Antibody Fv variants against a Thermocrinis DUF86 domain-containing protein

The starting design was an antibody Fv that sat on a mostly helical face of the Thermocrinis DUF86 domain-containing protein, chiefly through its heavy chain. All structures and effects on binding were computed predictions rather than measurements.

Target: MSKKRKDWRLYLLDMLECIKRIENYVEGLSYEQFLMDDKTKDAVVRNIEIIGEAARNIPKEIQTRYSHIPWAEIISTRHVIAHDYFDLDYEIIWSIIVQDIPVLKRELELILKEINNQPSFDL

Starting design: VH: EVKLVESGPELKKPGETVKISCKASGFNLIYFAMNWVKQAPGKGLKWMGWITTIWSNPTYADDFKGRFAFSLETSASTAYLQINNLKNEDTATYFCARDERGKFALKYWGQGTTLTVSS VL: DIVMTQAPATLSVTPGDRVSLSCRASQSIGTDLYWYQQKSHESPRLLLKYASTLVSGIPSRFSGSGSGSDFTLTINSVEPEDVGMYYCQNFYNLQITFGGGTKLEIK

A model of the two together, with the target as the first chain:
Amino acid sequence: MSKKRKDWRLYLLDMLECIKRIENYVEGLSYEQFLMDDKTKDAVVRNIEIIGEAARNIPKEIQTRYSHIPWAEIISTRHVIAHDYFDLDYEIIWSIIVQDIPVLKRELELILKEINNQPSFDL
Amino acid sequence: EVKLVESGPELKKPGETVKISCKASGFNLIYFAMNWVKQAPGKGLKWMGWITTIWSNPTYADDFKGRFAFSLETSASTAYLQINNLKNEDTATYFCARDERGKFALKYWGQGTTLTVSS
Amino acid sequence: DIVMTQAPATLSVTPGDRVSLSCRASQSIGTDLYWYQQKSHESPRLLLKYASTLVSGIPSRFSGSGSGSDFTLTINSVEPEDVGMYYCQNFYNLQITFGGGTKLEIK
């Protein structure tokens, strides 16, 4: 018997929670300060990976409906940030934090606003 | 040295398509968002939008949704602006501009590409 | 939907004058305001960031002030090379908006 699949809206909320955590962790930091902060670097990387895993669980139909969001790139972010297990590209990670995360946050918030304005939403 | 070099002047007719390139050197394009700015003859600067470079996620200003497309070819260190179904009002100089790593100050600018659309 | 209003539209001055260019935002933008100079047939050049921080390589005769919705670019002693257009730019809600510009010219 199979377990019921988590409501895909919950994966969107997981992505937003991770974004908010990343924003809190890096608030007020320069890149140089971030680079010297091993705890913050590790916390950010974990939350970026969770964003990718949550995005992978979004149904293909939903990804197609919101195709302006770069789902494939978000899901595969681990491949672009890691050279190997202990060799991460923190310049790429910082670029994701400052460029891509704000745009993704806005797009996810718009999806949630749209969903909340509909009395029912097809599964 | 950070440089942005745009493609040369374009002369087009209404209804045609143009693709303007912006080649980056002196930095890795993948680390910085690329902005596009329009300046019609004798007019001010008008921000068209940007594209992020890791997830290649374009954002367009309201007036530039539809006929305009931003893209990247990171292996060639080049950003592109494509304008479809050209109109006379698209006659302008188009600048690419790079921010400072999530600081929305546009420190580095291309030299501008002049586009003339006339029948 | 921020509107950036610059005044005056044209400013005619004598070299050595102290001049001030106004930029007003339609709502508060904190200090997310940037100033650019554009000389004829050239690309814009960033002068100031965060309303008042002078960019490296920009002459110290340029300064900026203001916060919220009212901002000023000051040129302490205008030089002939300062002729050109001056634009303010805001950043708000992932949007960039330029003001209409002020033309600085020598009498």

Numbering ran sequentially along each chain. Heavy-chain Tyr31 hydrogen-bonded to target Asp89, heavy-chain Arg101 formed a salt bridge with target Glu91, and heavy-chain Trp55 lay among target Ile74, Ile96 and Leu104. Light-chain Leu94 rested against target Pro102 and Arg106. This was the first working design, the best so far on which each variant was built.

The first variant changed heavy-chain asparagine 57 to aspartate and was predicted to destabilize binding. Asn57, in CDR-H2, had touched target Pro70. The variant could not be placed reliably, so its contacts offered no explanation, though a charge may suit this largely nonpolar spot poorly.

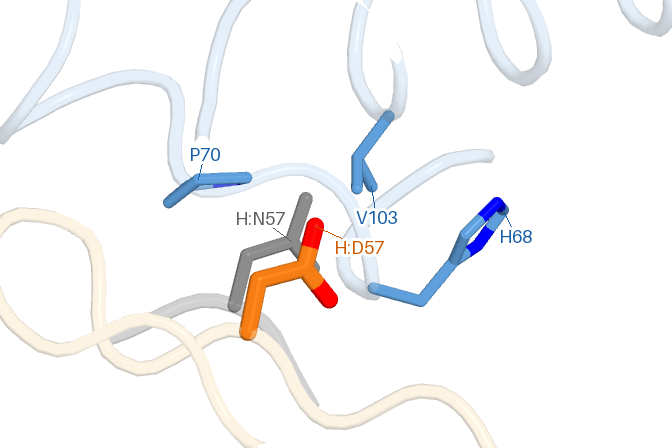
Heavy-chain asparagine 57 to aspartate near target His68, Pro70 and Val103, with the old side chain gray, the new one orange and target residues blue. Only one of the repeated predictions is pictured each time, with dashes for its possible hydrogen bonds; some don't hold up in repeat predictions, and the text doesn't count them.

Against the working design, heavy-chain phenylalanine 32 to tyrosine with asparagine 57 to tyrosine gave a better predicted binder. Position 32 only grazed target Gln99 either way. Tyr57 reached beyond target Pro70 to Ile69 and Val103 and hydrogen-bonded to Glu107, making it the likelier contributor. Both edits were kept.

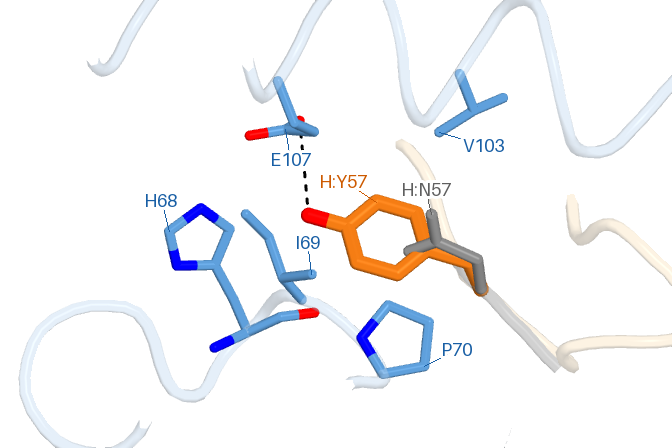
Heavy-chain asparagine 57 to tyrosine beside target Ile69, Pro70, Val103 and Glu107.

With heavy-chain isoleucine 54 to valine, predicted binding improved greatly. Valine still met target Ile92 and Ile96 but cleared Ser95. Heavy-chain Ile30 gained contact with target Ile92, and heavy-chain Tyr57 with target Leu104, so the smaller side chain may have let the loops settle better. The edit was carried forward.

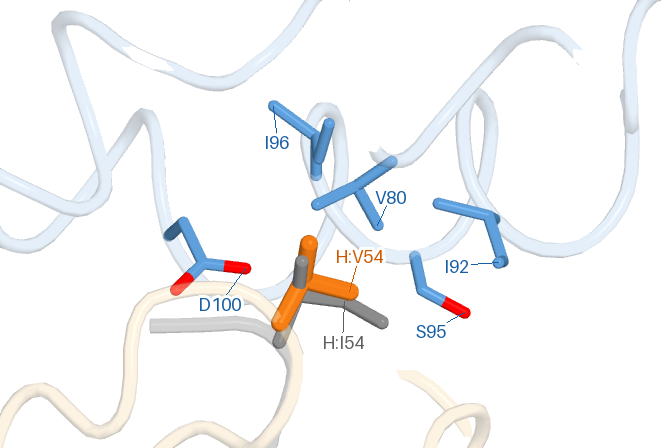
Heavy-chain isoleucine 54 to valine beside target Ile92, Ser95 and Ile96.

With heavy-chain alanine 33 to phenylalanine, threonine 52 to serine, arginine 101 to leucine and glycine 102 to alanine in place, the model fell far below the working design. No dependable pose emerged. Leucine could not replace the arginine's salt bridge to target Glu91, and phenylalanine may have crowded target Gln99, but no single edit could be blamed.

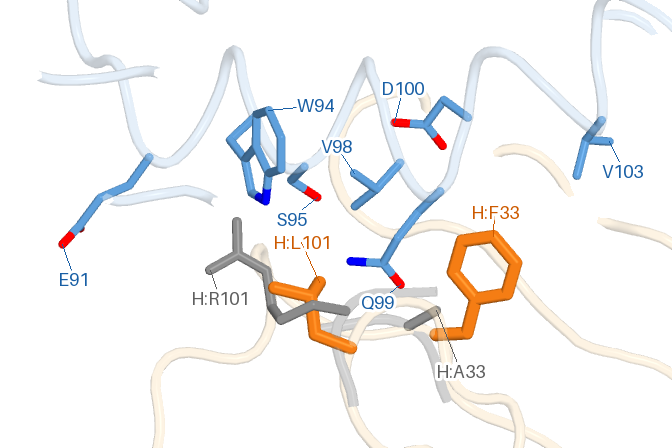
Heavy-chain arginine 101 to leucine and alanine 33 to phenylalanine, with target Glu91, Ser95 and Gln99.

Heavy-chain isoleucine 30 to threonine, tyrosine 32 to phenylalanine and valine 54 to isoleucine, with light-chain valine 55 to glutamate, were a large predicted loss for binding. Thr30 gave up target Ile92, and Ile54 again met target Ser95. Heavy-chain position 32 stayed marginal, and the light-chain site had no lasting target contact. Undoing the valine edit plausibly explained much of the drop.

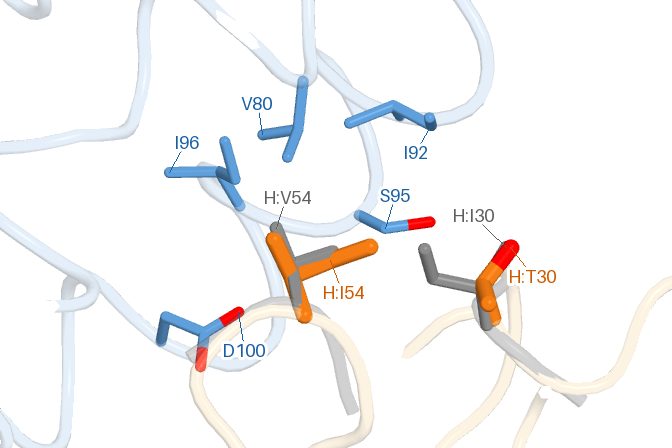
Heavy-chain valine 54 to isoleucine and isoleucine 30 to threonine near target Ile92, Ser95 and Ile96.

Changing heavy-chain tyrosine 57 to glutamate was computed to be strongly destabilizing for binding. Glutamate retained target Pro70, Val103 and Leu104, but lost Ile69 and brought a negative charge close to Asp100. Heavy-chain Thr53 also lost its hydrogen bonds to target Gln99. Charge repulsion was a likely cause, consistent with the aspartate result.

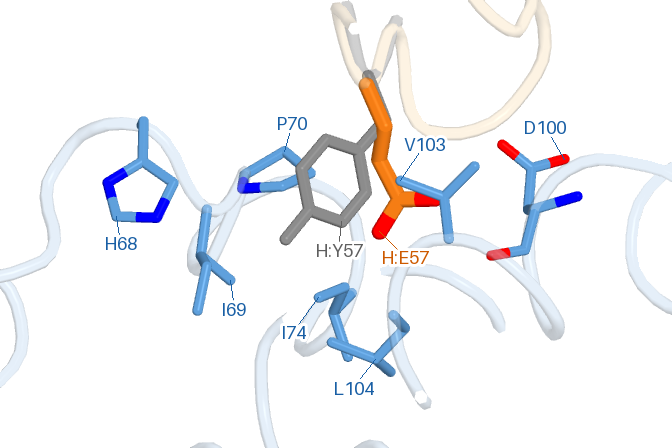
Heavy-chain tyrosine 57 to glutamate among target Pro70, Asp100, Val103 and Leu104.

Heavy-chain asparagine 28 to threonine, isoleucine 30 to asparagine, serine 56 to glycine and tyrosine 57 to leucine were predicted to make a better binder than the working design. Leu57 covered target Pro70, Val103 and Leu104 and lay uncharged against Asp100. Asn30 kept target Ile92 and added backbone hydrogen bonds to Ser95 and Gln99, although heavy-chain Tyr31 and Arg101 lost theirs with Ser95. Positions 28 and 56 made little or no contact. All four edits were adopted, with their separate contributions unresolved.

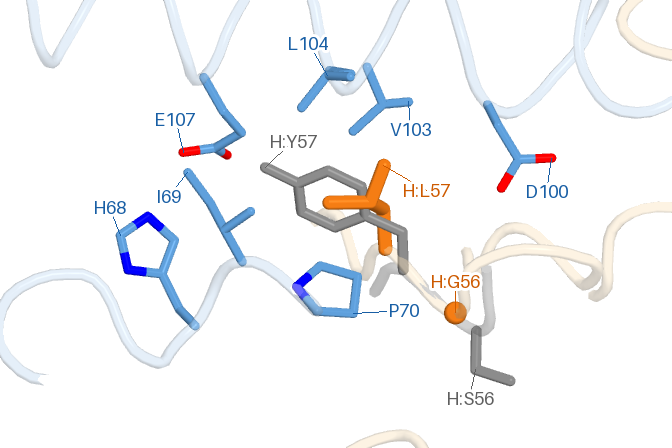
Heavy-chain tyrosine 57 to leucine and serine 56 to glycine near target Pro70, Asp100, Val103 and Leu104.

With heavy-chain tyrosine 31 to lysine and valine 54 to isoleucine, modelled binding weakened sharply. Lysine replaced the CDR-H1 tyrosine's hydrogen bond to target Asp89 with salt bridges to Asp89 and Glu91. However, Ile54 returned to target Ser95, and heavy-chain Asn30 lost target Ile92. The new charge pairs apparently could not offset the missing ring, the extra bulk, or both.

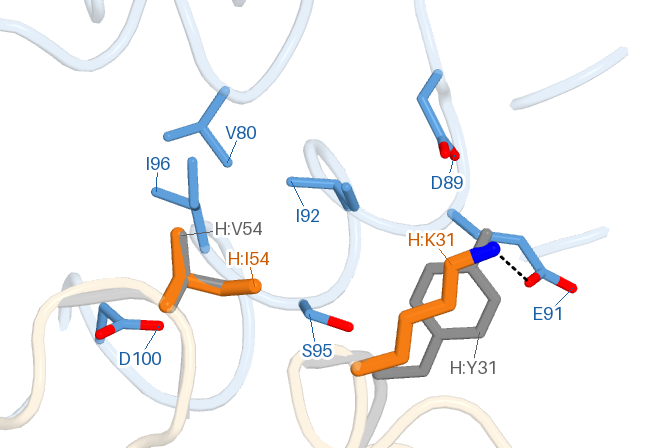
Heavy-chain tyrosine 31 to lysine and valine 54 to isoleucine near target Asp89, Glu91, Ile92 and Ser95.

With heavy-chain tyrosine 32 to phenylalanine in place, the binder was predicted to roughly match the working design, which kept its tyrosine. Either ring only brushed target Ser95 and Gln99. The hydroxyl seemed dispensable, supporting position 57 as the source of the earlier paired gain.

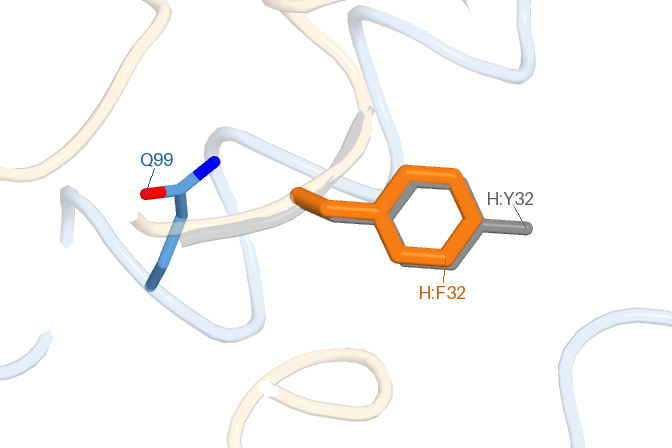
Heavy-chain tyrosine 32 to phenylalanine near target Gln99.

Heavy-chain tyrosine 31 to aspartate, tyrosine 32 to tryptophan, threonine 52 to phenylalanine and leucine 57 to glutamate were together a major computed loss. The variant's placement was too uncertain to read contacts from. Chemically, it introduced acids where the old residues had faced target Asp89, Glu91 and Asp100, and removed the Thr52 hydroxyl that had bonded to Asp100.

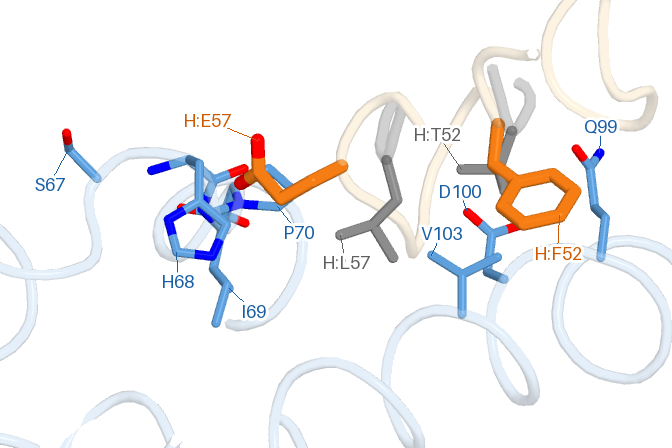
Heavy-chain threonine 52 to phenylalanine and leucine 57 to glutamate, overlaid on the working design's pose near target Pro70, Gln99, Asp100 and Val103.

Changing heavy-chain tyrosine 31 to lysine and valine 54 to arginine was predicted to destabilize binding severely. Lys31 formed a salt bridge with target Asp89, and Arg54 with target Asp100. Like isoleucine, though, arginine reached target Ser95, and heavy-chain Asn30 again lost target Ile92. Fit may have mattered more here than complementary charge.

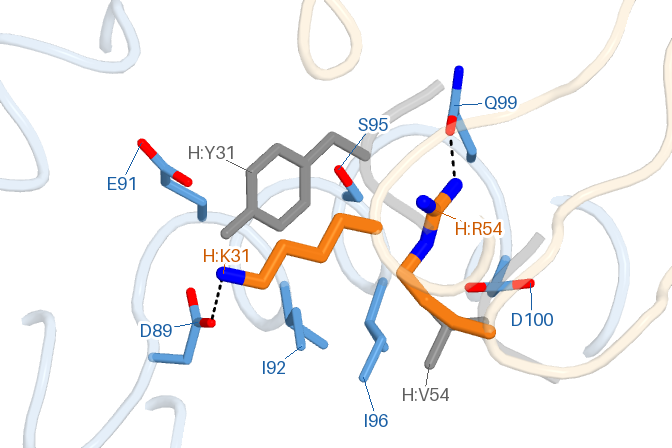
Heavy-chain valine 54 to arginine and tyrosine 31 to lysine near target Asp89, Ile92, Ser95 and Asp100.

Against the working design, heavy-chain tyrosine 31 to phenylalanine with light-chain leucine 94 to glutamine left a much poorer predicted binder. Lacking the hydroxyl, Phe31 lost the hydrogen bond to target Asp89 and the contacts with Glu91 and Ile92. Polar Gln94 only skimmed target Pro102 and Val103, which leucine had covered. Either loss could have been responsible.

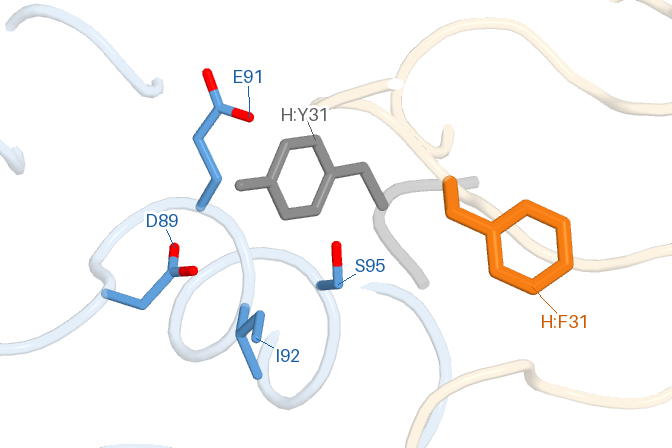
Heavy-chain tyrosine 31 to phenylalanine near target Asp89, Glu91 and Ile92.

With heavy-chain asparagine 30 to lysine, predicted binding held about steady, and the working design was unchanged. Lysine retained target Ile92 and the backbone hydrogen bond to Ser95, though not the one to Gln99. The position seemed to tolerate different polar side chains.

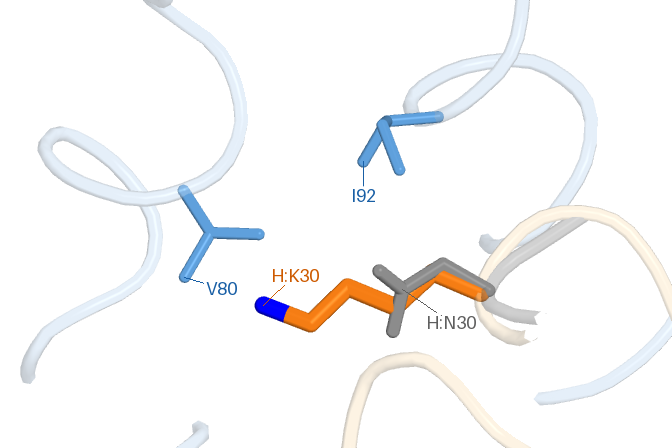
Heavy-chain asparagine 30 to lysine near target Val80 and Ile92.

With heavy-chain asparagine 30 to proline and leucine 57 to asparagine in place, the binder was computed to underperform the working design by a wide margin. Pro30 lost target Ile92 and the bond to Gln99. Asn57 hydrogen-bonded to target Glu107 but gave up Asp100 and Leu104. Reduced nonpolar contact at either site could have explained the result.

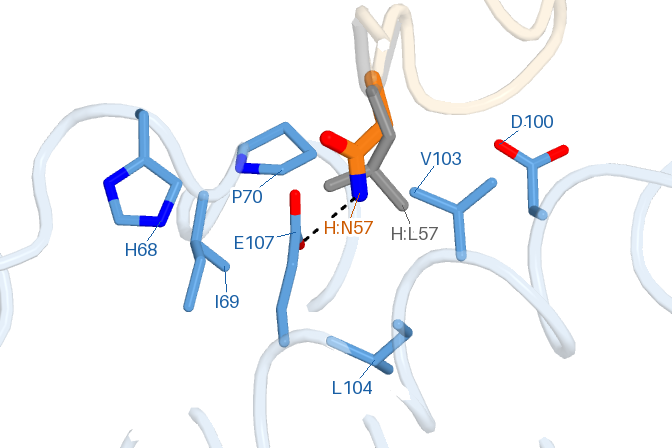
Heavy-chain leucine 57 to asparagine near target Pro70, Asp100, Leu104 and Glu107.

The best design overall came from the seventh variant, with a confidently modelled interface and far better predicted binding than the start. It carried heavy-chain Thr28, Asn30, Tyr32, Val54, Gly56 and Leu57.

Final design: VH: EVKLVESGPELKKPGETVKISCKASGFTLNYYAMNWVKQAPGKGLKWMGWITTVWGLPTYADDFKGRFAFSLETSASTAYLQINNLKNEDTATYFCARDERGKFALKYWGQGTTLTVSS VL: DIVMTQAPATLSVTPGDRVSLSCRASQSIGTDLYWYQQKSHESPRLLLKYASTLVSGIPSRFSGSGSGSDFTLTINSVEPEDVGMYYCQNFYNLQITFGGGTKLEIK

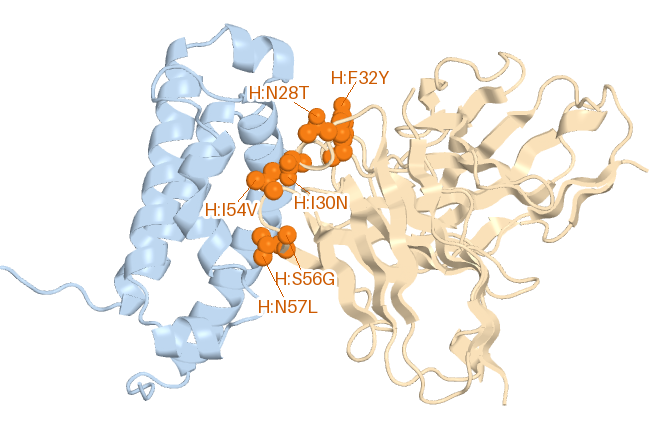
The final complex, with the target pale blue, the binder pale orange and side chains differing from the start as orange spheres.

Against this target, the predictions favored a compact hydrophobe at heavy-chain 54, with valine against target Ile92 and Ile96, and leucine or tyrosine at heavy-chain 57 over target Pro70, Val103 and Leu104. Heavy-chain Trp55, never varied, spanned the nonpolar surface between them. The favored designs also kept heavy-chain Tyr31 for target Asp89, heavy-chain Thr52 and Thr53 for target Asp100 and Gln99, heavy-chain Arg101 for target Glu91, and light-chain Leu94 for target Pro102 and Val103, although none was tested alone. Heavy-chain 30 accepted asparagine or lysine, and 32 phenylalanine or tyrosine. The predictions argued against acids at heavy-chain 57, extra bulk at 54, and trading a well-fitting side chain for a salt bridge.